A minibinder against an HMA domain-containing protein from Chloroflexota

The starting design is an 84-residue minibinder that lays its fourth helix across the strands and neighboring loops of its target, an HMA domain-containing protein from Chloroflexota. Every structure here, like every gain, loss or tie, is computed rather than measured.

Target: MNDPCKIKLVQRIISEEENHKKQHAYLSISGLNCPNCATRVRNALINSIGVTDAIIDHADGLGEVTFNPDLIRPANFVEIVSKAGGDGVHSYSAMLIE

Starting design: SFVDRVVEIFRSIFGKFLSPGLIEEILRRFRERFRRERRSPAETLQRVAQELVRRQGPLSARRSRLLFRLFRWQVRRAARRLAQ

Modelled complex:
Amino acid sequence: MNDPCKIKLVQRIISEEENHKKQHAYLSISGLNCPNCATRVRNALINSIGVTDAIIDHADGLGEVTFNPDLIRPANFVEIVSKAGGDGVHSYSAMLIE
Amino acid sequence: SFVDRVVEIFRSIFGKFLSPGLIEEILRRFRERFRRERRSPAETLQRVAQELVRRQGPLSARRSRLLFRLFRWQVRRAARRLAQ
Repeated sequence: MNDPCKIKLVQRIISEEENHKKQHAYLSISGLNCPNCATRVRNALINSIGVTDAIIDHADGLGEVTFNPDLIRPANFVEIVSKAGGDGVHSYSAMLIE
Repeated sequence: SFVDRVVEIFRSIFGKFLSPGLIEEILRRFRERFRRERRSPAETLQRVAQELVRRQGPLSARRSRLLFRLFRWQVRRAARRLAQ
């Protein structure tokens, strides 16, 4: 049973260096079966240095990641999403829309 | 205006995949057609873009579907902000 336990949004202090440059990358995400899934994926992304925002929509299976390209590369987001399902119940995958 | 926002979203998504010349031709036809049709600006822009992209072939069918899904998602986000 996919219990809708609330997951707290991660709040990380965004440095001046991270905000110096801003780009958006877009992801197609599989495996987002519940609202908590979107929060898990969002939290995993925002915890990465260089990521300043992440918006994940479980209904459409899409995400927007805001990042500084000098600090992190979009290829890293695919790996981060795949690892966000490490609870043994959830399996996510992502593809960059490029 | 909301129409301007829809155009901005389109440029942001398709700007790195389509030539500037194709983008401007799509937008020119969009502006002309939108005035005549009773469809939303996003639907009209998508229809015009699909016609030109299909004829000229710069995108695979799979990539095209993905980019238009993203476009519609971003337009919905913009529409929700306007309603608030």

Binder Trp73 rests on target Ile55, Asp57, Leu62, Gly63 and Glu64. Binder Leu66 and Leu70 cover target Ile97, while binder Leu70 and Gln74 reach target Tyr26. Binder Arg76 and Arg77 form salt bridges with target Asp60 and Glu64, respectively.

Step 1 makes the binder edits W73Y and R77E, replacing the tryptophan, which also hydrogen-bonds to target Asp57, and the arginine paired with target Glu64. Predicted affinity declines steeply from the starting design. No reliable pose emerges, probably because tyrosine covers less surface and glutamate faces a like charge.

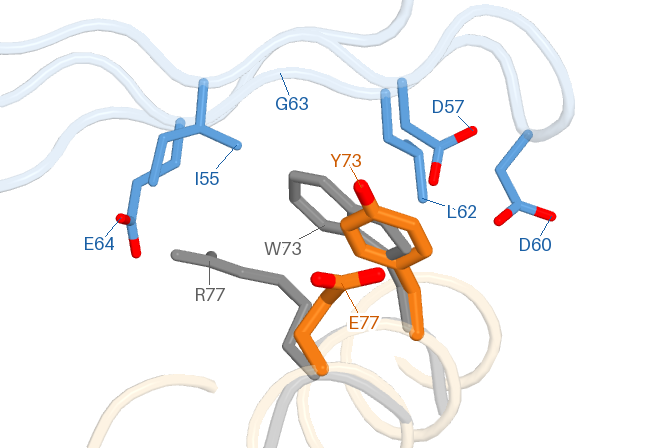
W73Y and R77E overlaid on the earlier pose near target Ile55, Asp57 and Glu64, with old side chains gray, new ones orange and target residues blue. Here and below, any dashes link polar atoms that lie close in one sampled model; the description keeps to bonds found in a majority of the models.

Step 2 tries Q74R and A78L. Gln74 hydrogen-bonds to target Tyr26 and Glu64, while Ala78 has no lasting target contact. Swapped into the starting design, the pair boosts predicted binding and is carried forward. Arg74 gives up the Glu64 bond but both bonds to and lies against Tyr26, which binder Trp73 now touches too. Leu78 stays off the target. Fuller coverage of the aromatic ring may explain the gain, though neither edit is tested alone.

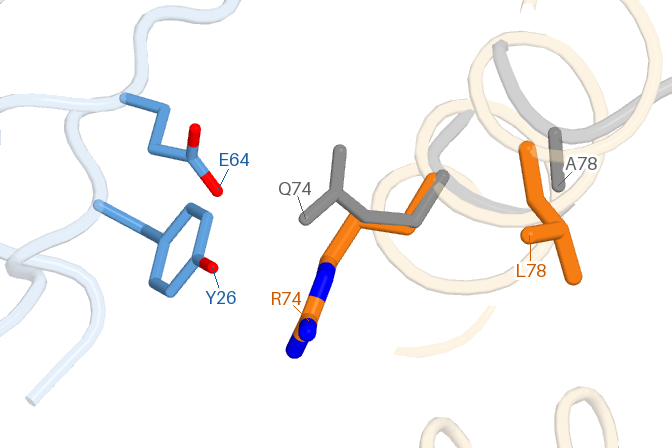
Q74R and A78L with target Tyr26 and Glu64.

Step 3 combines R74V and R76Y, replacing the arginines that meet target Tyr26 and Asp60. Compared with the best design so far, they produce much looser predicted binding. The binder's placement becomes uncertain, plausibly because valine's side chain cannot hydrogen-bond and tyrosine cannot form a salt bridge.

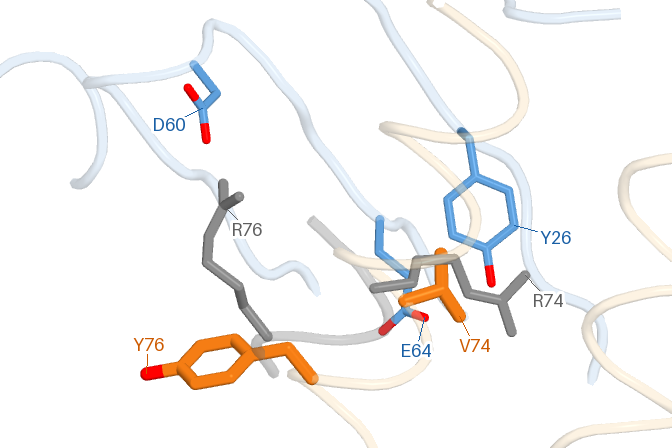
R74V and R76Y with target Tyr26, Asp60 and Glu64.

Step 4 makes R63K and R69Y. By now Arg63 only grazes target Glu98, and Arg69 hydrogen-bonds to the backbone of target Asp60. In expected binding, the variant is far inferior to the best design so far. It finds no dependable pose. As lysine keeps the charge, the bulky ring at position 69 is the likelier cause.

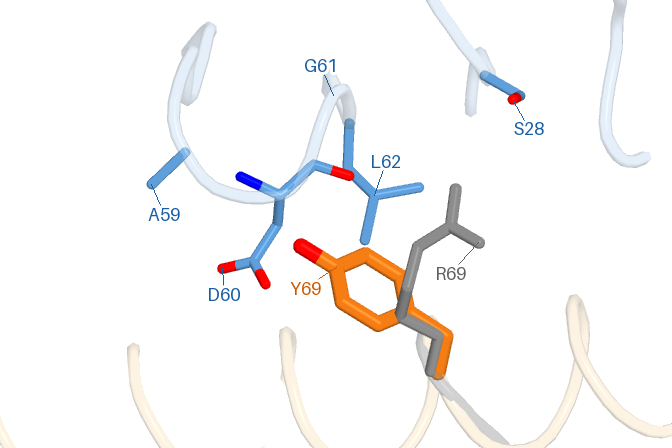
R69Y overlaid on the earlier pose near target Asp60 and Leu62.

Step 5 pairs R69Q with L70F. Arg69 bonds to the target backbone, and Leu70 sits against target Tyr26 and Ile97. Computed affinity falls far below the best design so far. The complex is poorly defined; glutamine may fall short of the backbone, or phenylalanine may crowd a space that fits leucine.

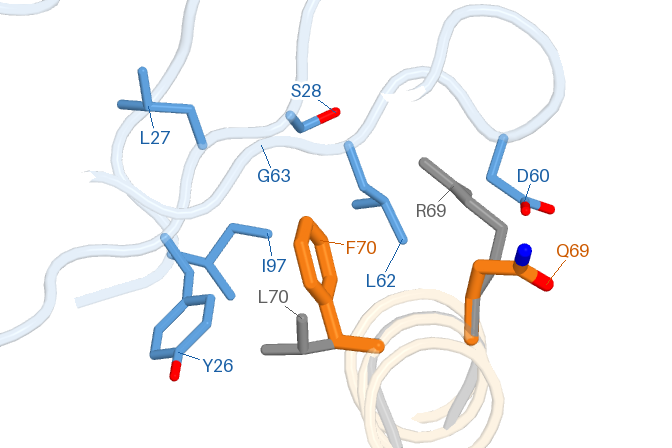
R69Q and L70F overlaid on the earlier pose near target Tyr26, Asp60 and Ile97.

Step 6 introduces F17R and W73L. Phe17, in a binder loop, leans on target Glu98, and Trp73 spans the target's strands. Placed in the best design so far, the edits severely impair modelled binding. No trustworthy contacts can be read. Losing the broad indole ring and its hydrogen bond seems costly, although F17R may contribute.

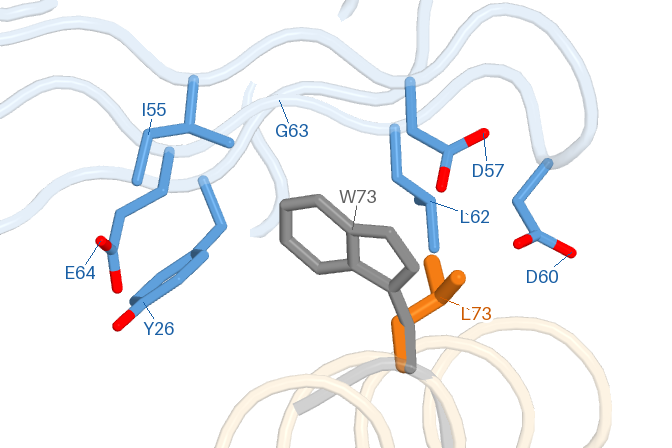
W73L overlaid on the earlier pose near target Tyr26, Asp57 and Leu62.

Step 7 joins R63K and R77E. Arg63 brushes target Glu98, while Arg77 lies on target Ile55 and pairs with Glu64. The edits give far weaker predicted binding than the best design so far. The pose is unresolved, and repulsion from target Glu64 is again a reasonable suspect.

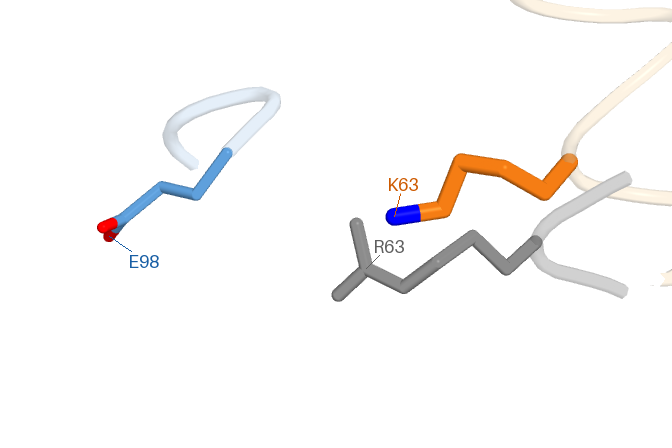
R63K with target Glu98.

Step 8 makes R69E and R77A, at the arginines that reach the target's Asp60 backbone and Glu64 side chain. The variant is expected to bind far worse than the best design so far. No clear pose forms, perhaps because an acidic surface now faces a glutamate and has lost two positive partners.

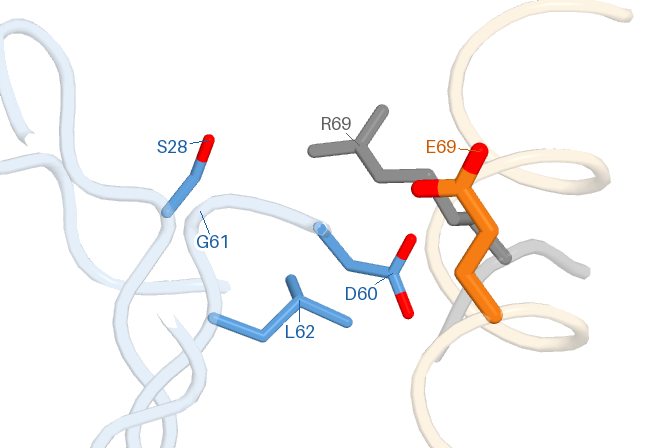
R69E with target Ser28, Asp60, Gly61 and Leu62.

Step 9 tries R74L and R76E, changing the partners of target Tyr26 and Asp60. Predicted affinity drops sharply from the best design so far. Where the binder sits is unclear. Leucine cannot keep the hydrogen bond, and glutamate probably turns attraction to Asp60 into repulsion.

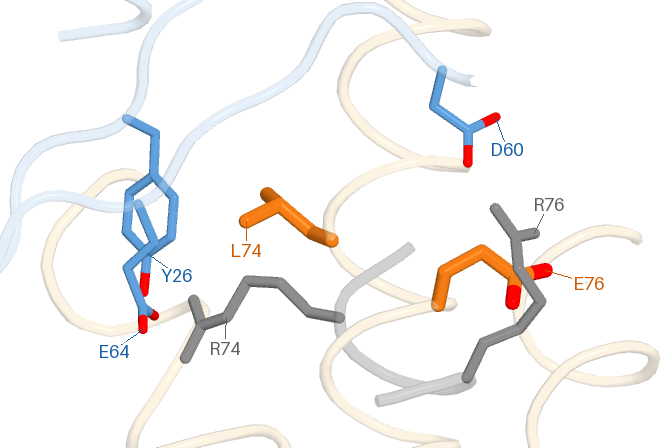
R74L and R76E overlaid on the earlier pose near target Tyr26, Asp60 and Glu64.

Step 10 combines L70Y and R77F. Leu70 touches target Tyr26 and Ile97, and Arg77 touches target Ile55 and Glu64. Swapped into the best design so far, the pair greatly weakens computed binding. There is no convincing pose; tyrosine may be too large here, and phenylalanine offers Glu64 no charge.

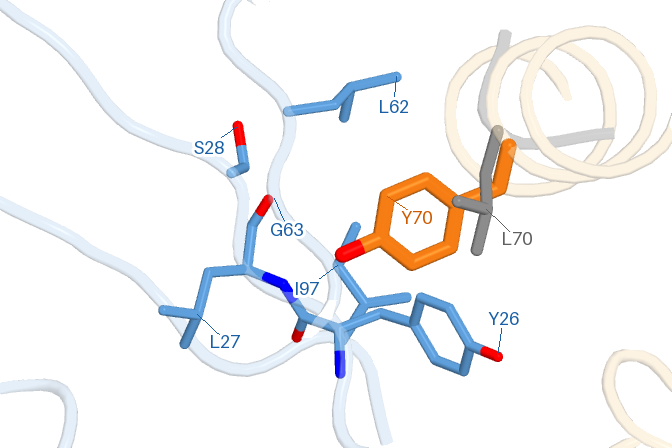
L70Y with target Tyr26, Leu62 and Ile97.

Step 11 makes I13V in the first helix and R62A in the fourth, where neither residue steadily touches the target. Compared with the best design so far, they produce tighter predicted binding, and both are kept. Val13 and Ala62 also stay off the target, so contacts do not explain the gain.

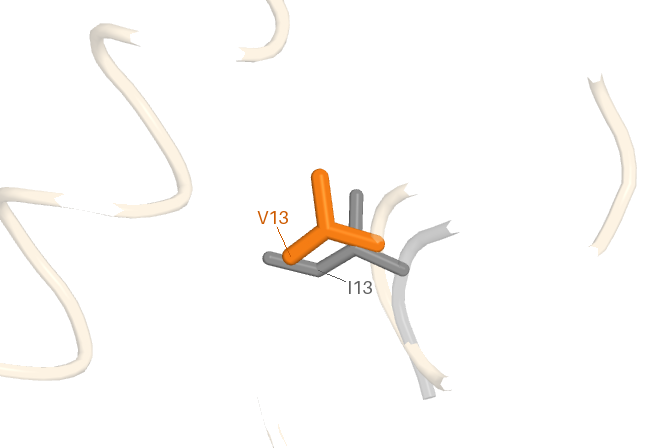
I13V, with no target residue close enough to draw.

Step 12 pairs W73F with R77F. Trp73 hydrogen-bonds to target Asp57 at the center of the site, and Arg77 bridges to target Glu64. In modelled binding, the variant falls far behind the best design so far. Its pose is unreliable, suggesting that aromatic bulk alone cannot replace these polar contacts.

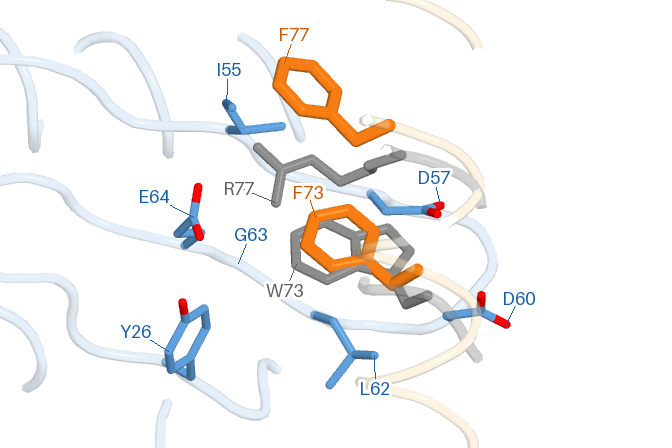
W73F and R77F with target Ile55, Asp57 and Glu64.

Step 13 tries A49G in the third helix and S64A in the fourth, both at positions without lasting target contact. Predicted affinity hardly departs from the best design so far, and the edits are not kept. The new residues do not engage the target either, which likely explains the tie.

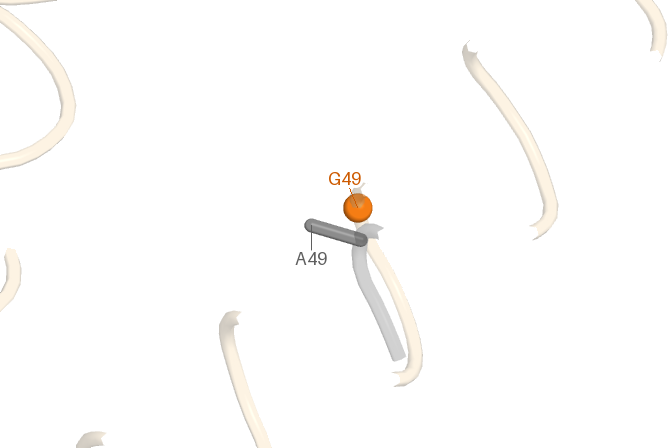
A49G, with no target residue within drawing range.

Step 14 makes Q56T and R69K. Gln56, in the third helix, lies off the interface, while Arg69 bonds to the backbone of target Asp60. The pair leaves computed binding about level with the best design so far and is not adopted. Thr56 stays clear, and Lys69 keeps the bond while resting on target Leu62. Another long, positive side chain apparently serves here.

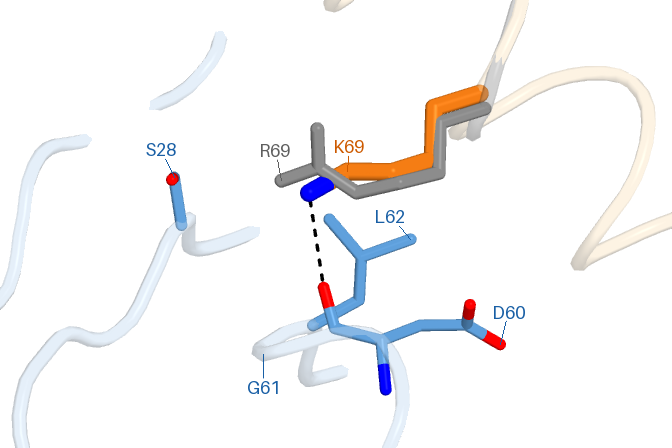
R69K with target Asp60, Gly61 and Leu62.

Step 15 introduces R5Q and R47E, in the first and third helices, where neither arginine has a steady target partner. They produce predicted binding roughly equivalent to the best design so far and are set aside. Neither gains a contact, suggesting that positive charge matters less away from the interface.

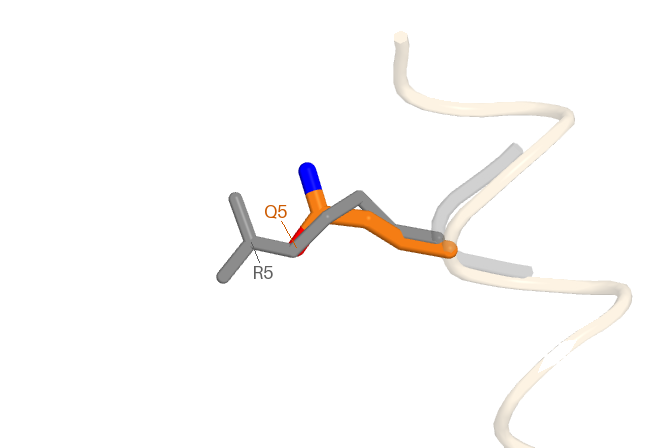
R5Q, with no target residue near enough to show.

Step 16 combines A61R and R63E in the fourth helix. Ala61 has no regular target contact, and Arg63 only skims target Glu98. Expected binding is about on par with the best design so far, which stays unchanged. Neither new residue holds the target. Arg63 thus looks dispensable, pointing to R69Y and R77E as the likely problems in steps 4 and 7.

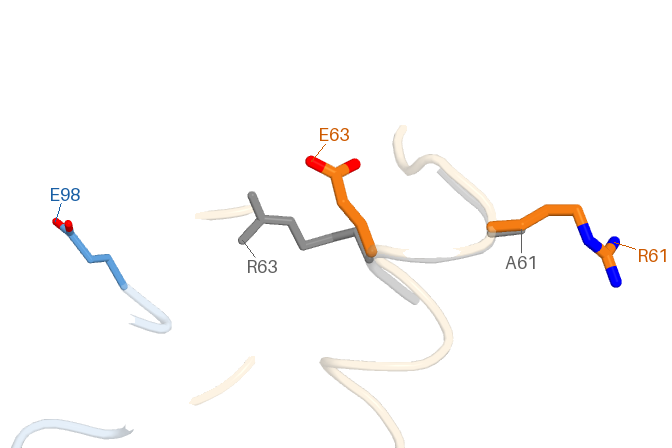
A61R and R63E with target Glu98.

Step 17 makes W73Y and R74H, at the residues that hydrogen-bond to target Asp57 and Tyr26. Predicted affinity shows a large decline from the best design so far. No firm pose results, possibly because the shorter side chains cannot reach the same partners.

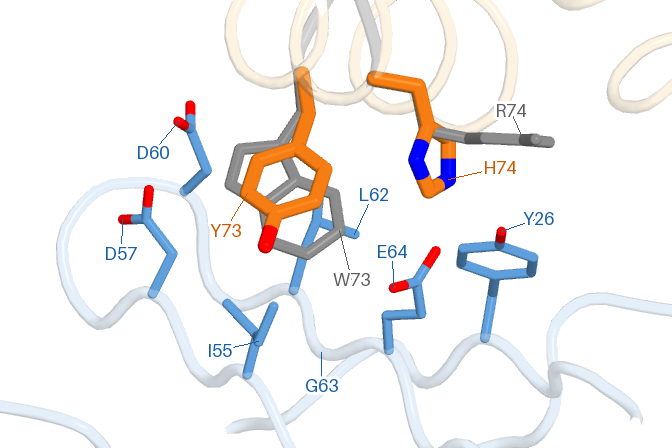
W73Y and R74H overlaid on the earlier pose near target Tyr26, Asp57 and Glu64.

The best design overall comes from step 11 and carries I13V, R62A, Q74R and A78L. It is predicted to bind far better than the start, with a confidently modelled interface.

Final design: SFVDRVVEIFRSVFGKFLSPGLIEEILRRFRERFRRERRSPAETLQRVAQELVRRQGPLSAARSRLLFRLFRWRVRRLARRLAQ

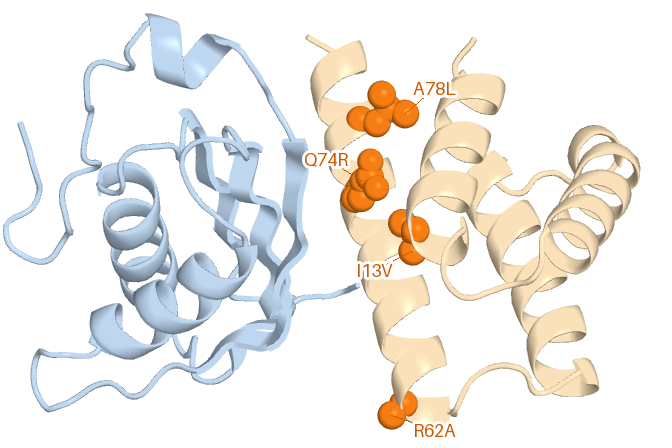
The final complex, with the target pale blue, the binder pale orange and side chains that differ from the start as orange spheres.

The predictions favor a helix that covers the target's strands with hydrophobic side chains and meets its acidic residues with positive ones. On the binder, that means tryptophan at 73 for broad packing and a hydrogen bond to target Asp57, leucines at 66 and 70 over target Ile97, and Phe17 beside target Glu98. Arginine is favored at 74 against target Tyr26, and at 76 and 77 opposite target Asp60 and Glu64. Position 69 accepts arginine or lysine to reach the target backbone.

The predictions disfavor smaller residues at 73, aromatic ones at 70, valine, leucine or histidine at 74, and loss of positive charge at 69, 76 or 77, though each warning rests on paired edits. Positions off the interface appear much more tolerant and may offer gains of their own.